# Mutations at the interface of a nanobody with a YCII-related domain-containing protein

The target is a YCII-related domain-containing protein from an Actinomycetes bacterium.

Target sequence: MRDAKTVALVLRGHAWRDELTMREQAEIGGHLGLMVRLSREGVIEAAGPFSLPDERLEGDALGFILFADADLETATQALEDDPARAAGTVAYKVLPWYR

Starting nanobody, numbered sequentially along the chain: QVQLVESGGGVVQTGDSLMLSCTVSGHVSIGNLLGWFRQTPRKQREFVAAILVFGDETIYGNSVKGRFTVSRDNAKNMVYLRMNSLKPEDTAVYFCAVIRFLFRPIGDESSVDYWGQGTQVTVSS

A model of the two together, with the target as the first chain:
């Protein structure tokens, strides 16, 4: 059986406004700040968008996050502070990823 | 489609301060950071500092933490590097860069989408 890493899909949340660019979404700056902080702290190895760097999302998923060593529970706790999650702008789906 | 032009390099003495500027032209994604790398002869480019394009979060390389400050002026489309307490080992060509999140650490130069042309900083003993 292969080892698993923890990933999170970043999905549009219930408050995501399809008519607005990513820059205009509520608390998206706070979301991006959390990603930078988690990267600086070594909690995540990588994060990136699924779309080209444009102003609007054209699907259900914003991107993904690859965690360095966290299990599913620890990864979920690390994402709890995301102000964009609290605002409903984004949602997370935390999953095992087999390498 | 993005142009980066550095300025403010020069020759200074140990202990001096210097501020580098970078004018950013073109469209930069909210998922980018703006930042600085530096290169000495015979070494790979070293990450110095970066600031989130859309936000205030900053990251510093270990060798400059506490001495250098990265900042932005949104109205002028500028990013700055204030370098305090300069040492001879800070001598390098400093590059402005547009950095994105990928499957790579933020400080890896392969994460850079666009480079400036560089400005020389020389710190004399």
């Amino acid at each position: 059986m292969r080892d698993a890493k923890t990933v999170a899909l970043v999905l549009r949340g219930h408050a995501w406004r399809d008519e607005l660019t990513m820059r205009e979404q509520a608390e998206i700056g706070g979301h991006l700040g959390l990603m930078v902080r988690l990267s600086r702290e070594g909690v995540i190895e990588a994060a990136g968008p699924f779309s080209l760097p444009d102003e609007r999302l054209e699907g259900d998923a914003l991107g993904f996050i690859l965690f360095a060593d966290a299990d599913l529970e620890t990864a979920t706790q690390a994402l709890e502070d995301d102000p964009a999650r609290a605002a409903g702008t984004v949602a997370y789906k935390v999953l095992p990823w087999y390498r | 489609q993005v142009q980066l032009v550095e300025s403010g390099g020069g020759v200074v003495q140990t202990g001096d301060s210097l501020m580098l500027s970078c004018t950013v032209s073109g469209h930069v994604s909210i998922g980018n950071l703006l930042g600085w790398f530096r290169q000495t002869p015979r070494k790979q480019r070293e990450f110095v500092a970066a600031i989130l394009v859309f936000g205030d979060e900053t990251i510093y390389g270990n060798s400059v933490k506490g001495r250098f400050t990265v900042s932005r002026d949104n109205a002028k489309n500028m990013v700055y590097l204030r370098m305090n307490s300069l040492k001879p080992e800070d001598t390098a060509v400093y590059f402005c860069a547009v950095i994105r999140f990928l499957f790579r650490p933020i400080g890896d130069e392969s994460s850079v989408d666009y480079w400036g042309q560089g400005t020389q900083v020389t710190v004399s003993s």

Every structure and binding outcome described here comes from computation, not experiment.

Trial 1. The binder mutation E57F replaces a CDR2 glutamate that lies against target V36 and forms a salt bridge with target R40. Of the two designs, the starting one is the better predicted binder. The variant cannot be placed reliably on the target, possibly because phenylalanine offers the arginine no opposite charge.

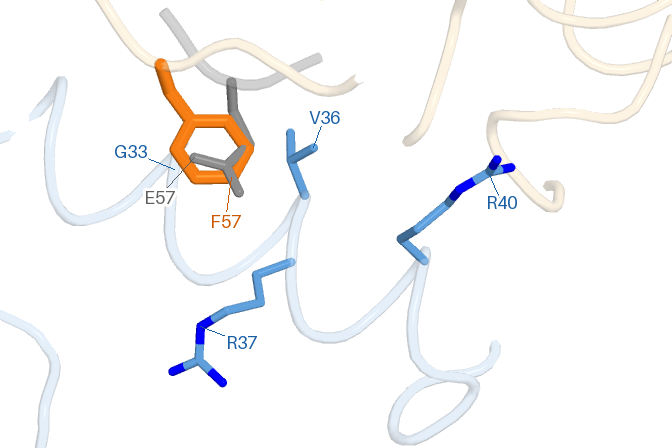
E57F near target V36, R37 and R40, with the old side chain gray, the new one orange and target residues blue. In every panel, a dashed line is a polar contact in that particular model; the description keeps to bonds found in a majority of the models.

Trial 2. F54Y adds a hydroxyl to a CDR2 ring touching target R23, I28, G29 and L32, while E57D shortens the partner of target R40. The variant's predicted hold is weaker. No dependable pose emerges, so a poorly accommodated hydroxyl and a shorter reach both remain possible causes.

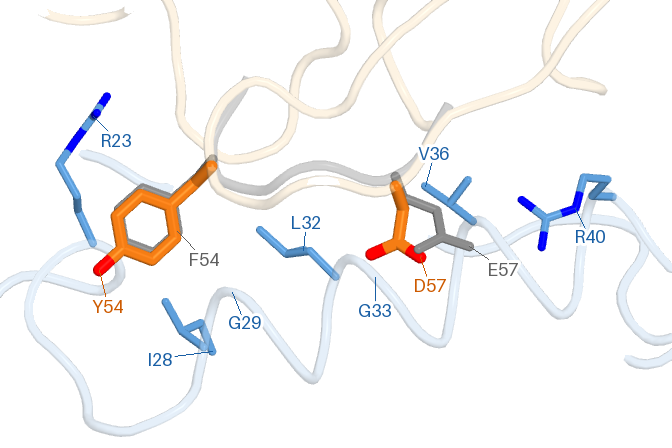
F54Y and E57D near target R23, L32, V36 and R40.

Trial 3. V28F, L33I and I59T alter residues that respectively graze target R23, rest on target V36, and cover target V36 and R40. Together they are predicted to disfavor binding. The pose is uncertain, though poorer nonpolar coverage of this target helix may contribute.

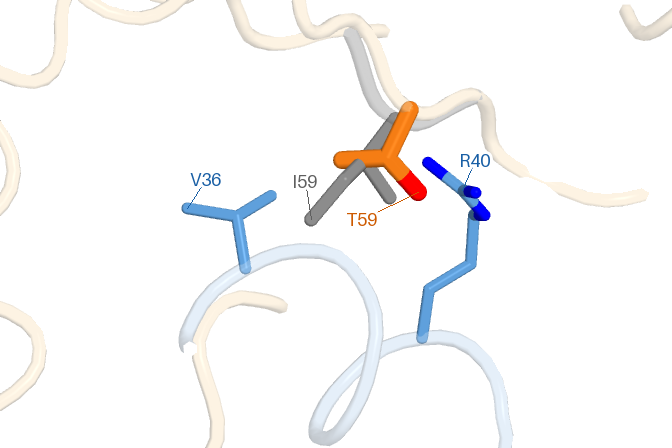
I59T, laid onto the earlier design's pose, beside target V36 and R40.

Trial 4. I30Y changes a CDR1 contact with target M22, R23 and L32, E57L removes the charge facing target R40, and I106H changes a marginal CDR3 contact with target S39. The starting design is predicted to bind better. The variant's contacts are unresolved, but it lacks the same carboxylate as E57F.

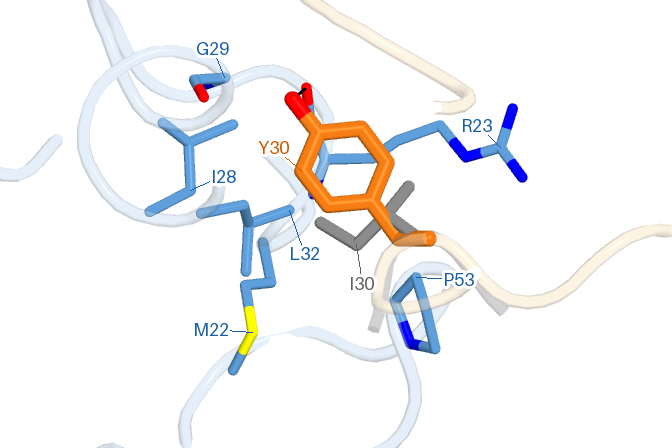
I30Y near target M22, R23 and L32.

Trial 5. L102G removes a CDR3 side chain that only brushes target A46 and A47. The predicted hold is stronger, and the mutation is carried forward. G102 forms a backbone-to-backbone hydrogen bond with target A47 and binder F103 settles on target A46, although binder F54 loses target I28. Glycine may let the loop fit this strand more easily.

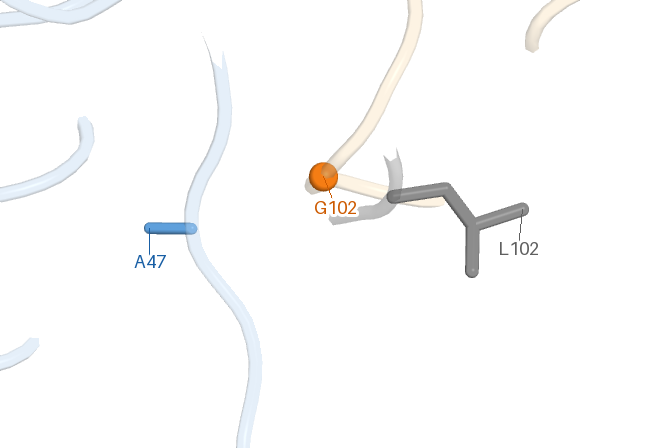
L102G beside target A47.

Trial 6. E57M replaces a glutamate that now rests against target G33, V36 and R37. Applied to the best design so far, it strongly disfavors predicted binding. No reliable pose results. As with E57F, an uncharged side chain seems ill suited to a helix bearing two nearby arginines.

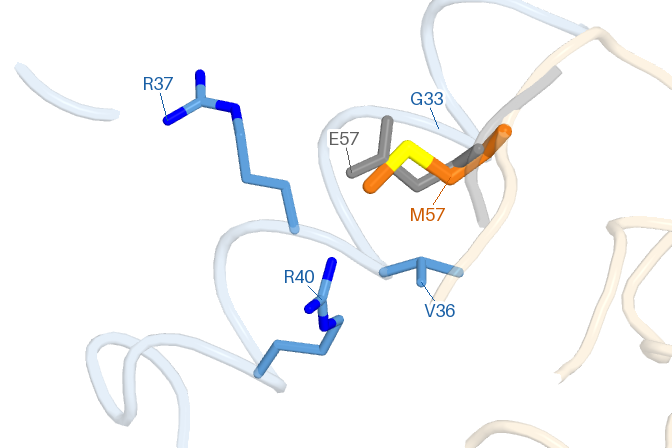
E57M near target G33, V36, R37 and R40.

Trial 7. S29G removes a faint CDR1 contact with target P53, and G102L restores leucine at the hydrogen bond to target A47. The best design so far remains the better predicted binder. G29 grazes target R23 and the hydrogen bond survives, but binder F101 loses target S39 and A47. Leucine may displace its neighbor, although S29G could also contribute.

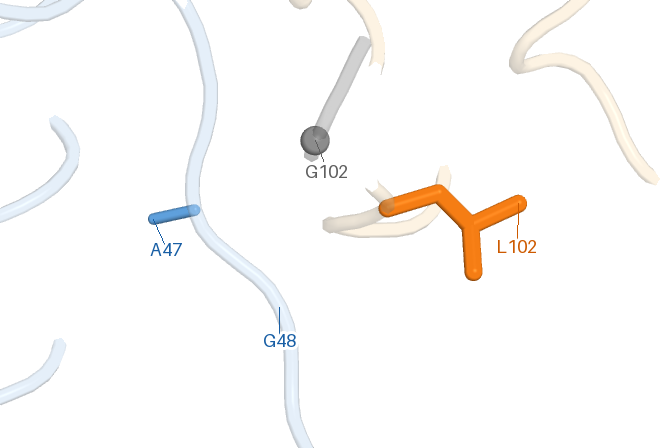
G102L beside target A47 and G48.

Trial 8. I30F enlarges a residue lying against target R23, L32 and P53. The predicted hold is essentially unchanged, and isoleucine stays. F30 contacts target M22, R23, I28 and L32, while binder F54 regains target I28. This patch appears to accept either hydrophobic shape.

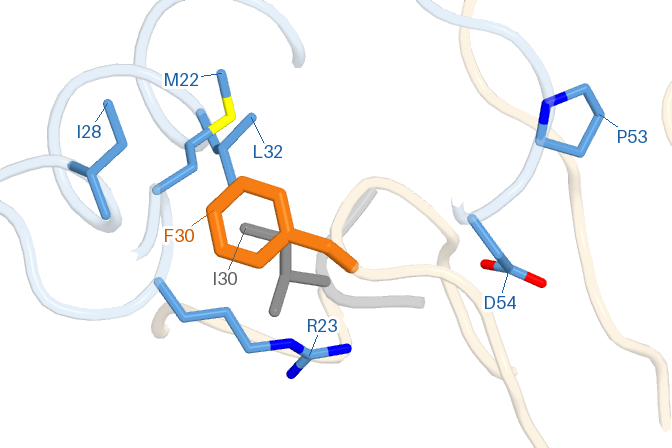
I30F near target M22, R23, I28, L32 and P53.

Trial 9. V28I enlarges a residue at the edge of target R23, and G102L replaces the glycine bonded to target A47. The pair is predicted to disfavor binding. I28 skims target R23 and D54, while L102 keeps the hydrogen bond and meets target M35 and A47. Binder F101 again loses target A47, suggesting that leucine gains contacts at its neighbor's expense.

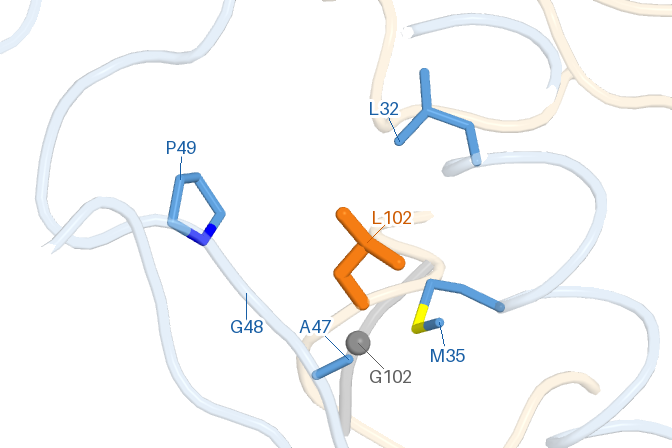
G102L near target M35, A47 and P49.

Trial 10. I30Q puts an amide where isoleucine meets target R23, L32 and P53. The best design so far is by far the better predicted binder. The variant has no trustworthy pose. Since phenylalanine is tolerated here, the likely problem is polarity: burying an amide costs its hydrogen bonds to water.

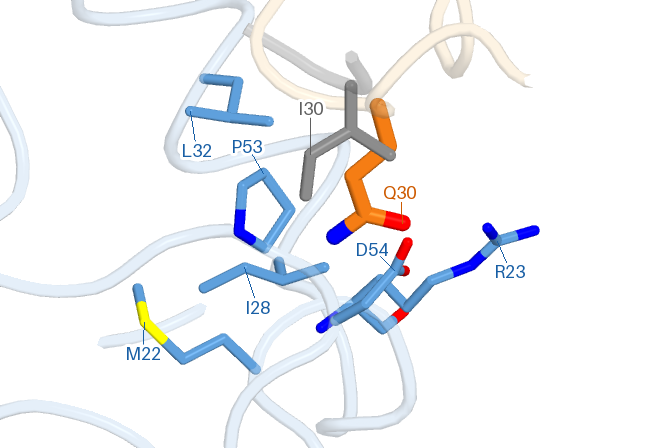
I30Q near target M22, R23, L32 and P53.

Trial 11. F54A removes the ring touching target R23, G29 and L32, and G102L adds a side chain opposite target A47. The predicted hold is much weaker. No pose is well defined. The drop exceeds those of the earlier G102L variants, which suggests that position 54 needs some bulk.

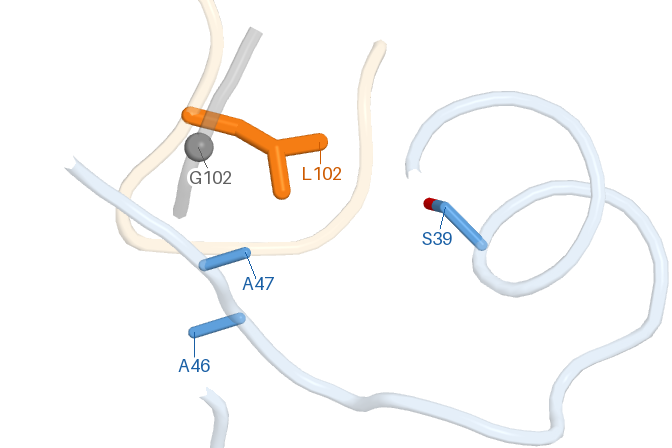
G102L near target S39, A46 and A47.

Trial 12. H27R replaces a hydrogen-bond partner of target D54, I30Y changes the contact with target R23, L32 and P53, and G55S alters a glycine just reaching target G29. Together they strongly disfavor predicted binding. Without a credible pose the cause is unclear, though both combinations containing I30Y fare poorly.

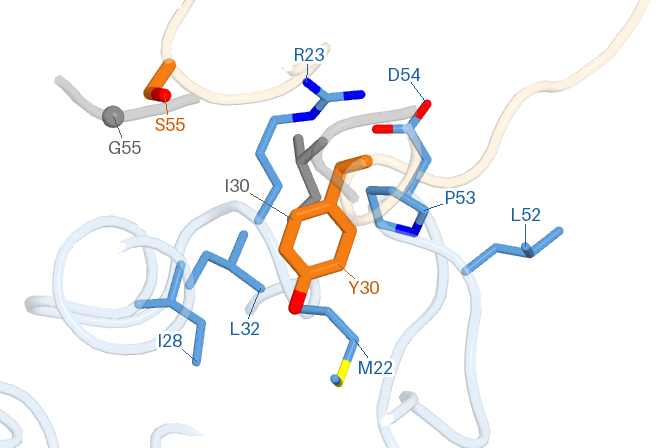
I30Y and G55S near target M22, R23, L32 and P53.

Trial 13. G31F adds a ring at a CDR1 position with no lasting target contact, and F54L trims the residue on target R23, G29 and L32. The variant is by far the better predicted binder, and both mutations are kept. F31 lies against target M22, L32 and P49, and L54 against target R23, I28 and G29. Newly buried hydrophobic surface around F31 is a plausible reason, but neither mutation is tested alone.

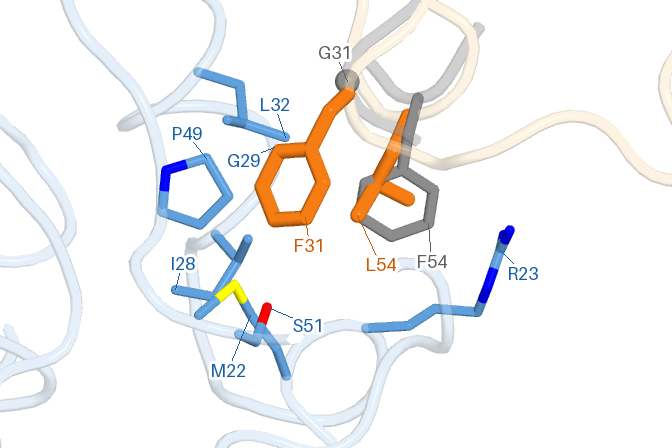
G31F and F54L near target M22, R23, I28, G29, L32 and P49.

Trial 14. V28D changes a glancing contact with target R23, and I30R puts a charge against target M22, R23 and L32. E57Q neutralizes a glutamate that touches target G33 and V36 and now pairs with target R37. The predicted hold is much weaker. The pose is unresolved, but burying a charge and losing a salt bridge could each be costly.

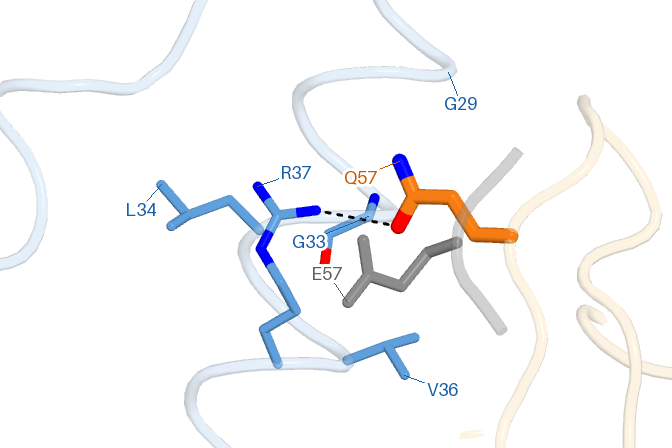
E57Q near target G33, V36 and R37.

Trial 15. F31I shrinks the residue on target M22, L32 and P49, and G102L replaces the glycine paired with target A47. Applied to the best design so far, they disfavor predicted binding. I31 reaches only target P49 and P53, while L102 keeps the backbone bond and contacts target M35 and A47. Binder L33 loses target V36, and binder F101 loses target A47. These losses apparently outweigh a hydrogen bond from binder H27 to target D54 and a contact between binder I30 and target P53.

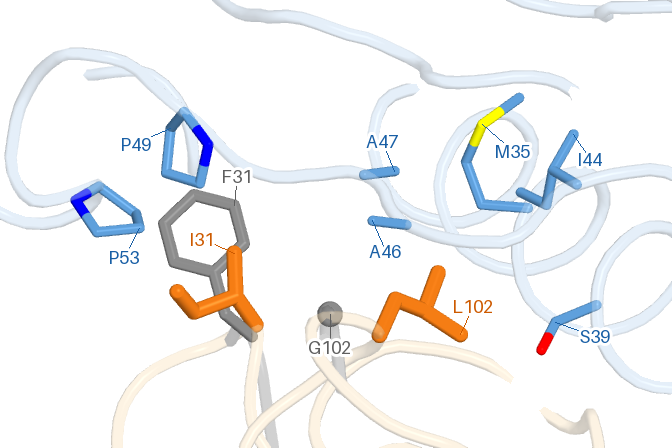
F31I and G102L near target M35, A47, P49 and P53.

Trial 16. F31T and L54S put small polar groups at the contacts with target M22, L32 and P49 and with target R23, I28 and G29, respectively. F101V shrinks the CDR3 residue spanning target M35, V36, S39 and A47. The best design so far is predicted to bind far better. The variant finds no convincing placement, probably because so much nonpolar surface disappears at once.

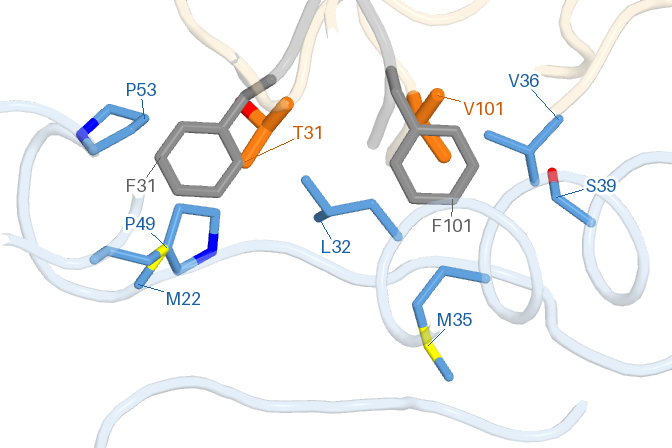
F31T and F101V near target M22, L32, M35, V36 and P49.

Trial 17. E57D shortens the residue touching target G33 and V36 and bridging to target R37, while F103V removes the ring on target A46. The predicted hold is weaker. D57 retains only target G33, and V103 scarcely reaches target E45 and A46. Both replacements seem too short, and aspartate loses the salt bridge despite keeping the charge.

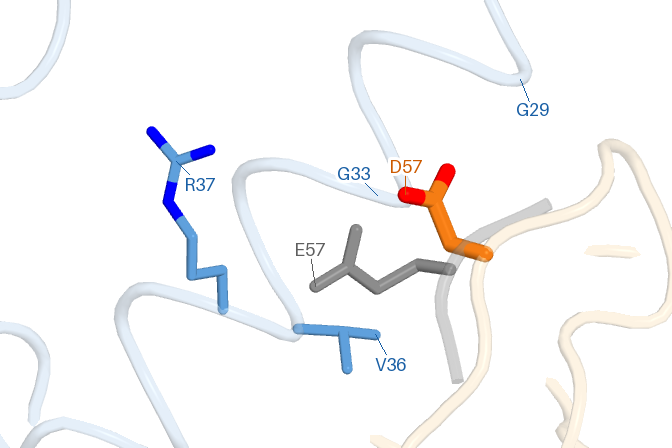
E57D near target G33, V36 and R37.

Trial 18. V28E adds a charge at the light contact with target R23. F31L replaces the ring on target M22, L32 and P49, and F101I the ring on target M35, V36, S39 and A47. The combination strongly disfavors predicted binding. No pose is reliable. Aliphatic side chains may not cover these surfaces as rings do, although V28E could share responsibility.

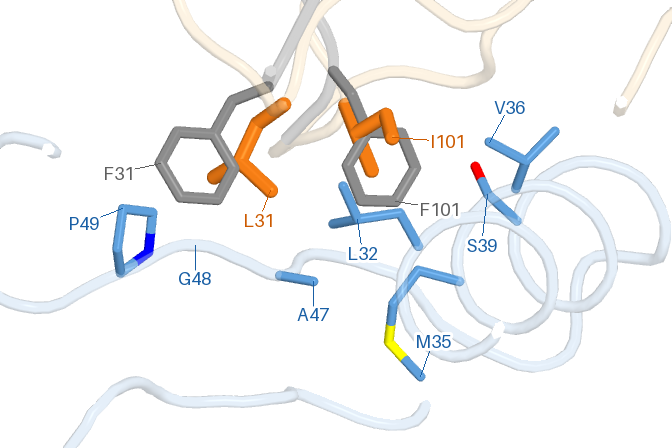
F31L and F101I near target L32, M35, V36, A47 and P49.

Trial 19. G107E, D108S and D113A change CDR3 residues that make no persistent target contact. The variant is a better predicted binder than the best design so far, and all three mutations are kept. E107 forms a salt bridge with target R40, S108 and A113 still lack steady contacts, and binder L33 loses target V36. The new charge pair may explain the gain, but its effect is not separated from the removal of two aspartates.

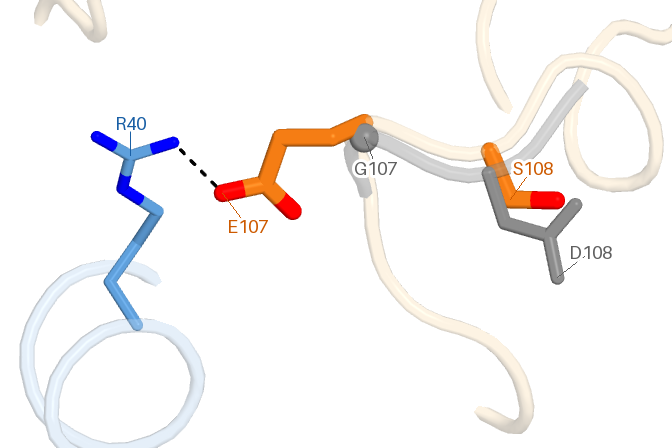
G107E and D108S with target R40.

The best design overall carries G31F, F54L, L102G, G107E, D108S and D113A. It is predicted to bind far better than the starting nanobody, and its interface is modelled with confidence.

Final sequence: QVQLVESGGGVVQTGDSLMLSCTVSGHVSIFNLLGWFRQTPRKQREFVAAILVLGDETIYGNSVKGRFTVSRDNAKNMVYLRMNSLKPEDTAVYFCAVIRFGFRPIESESSVAYWGQGTQVTVSS

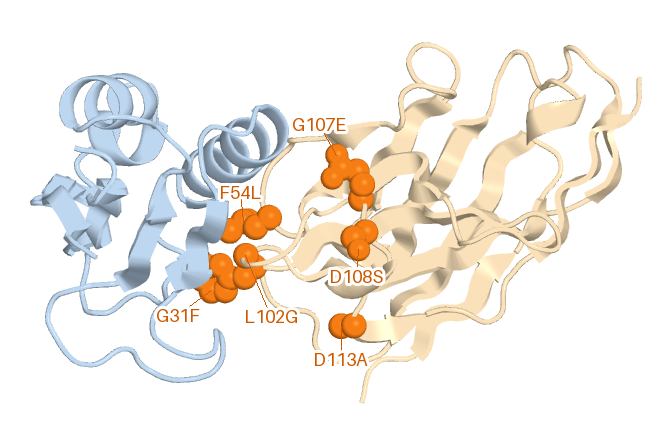
The final complex, with the target pale blue, the binder pale orange and side chains that differ from the start as orange spheres.

The predictions favor hydrophobic coverage of the surface around target M22, L32 and P49, supplied by binder F31 and by isoleucine or phenylalanine at position 30, with binder L54 nearby. Binder L52, I59 and F101 extend this coverage around target V36. At the strand containing target A46 and A47, they favor binder G102 between two phenylalanines, with its backbone making a hydrogen bond. They also favor glutamates at binder positions 57 and 107, long enough to reach target R37 and R40.

The predictions argue against polar side chains at binder position 30, uncharged ones at 57 and leucine at 102. On the weaker evidence of combined mutations, they also discourage aspartate at 57, very small residues at 54, and loss of the rings at 31, 101 and 103.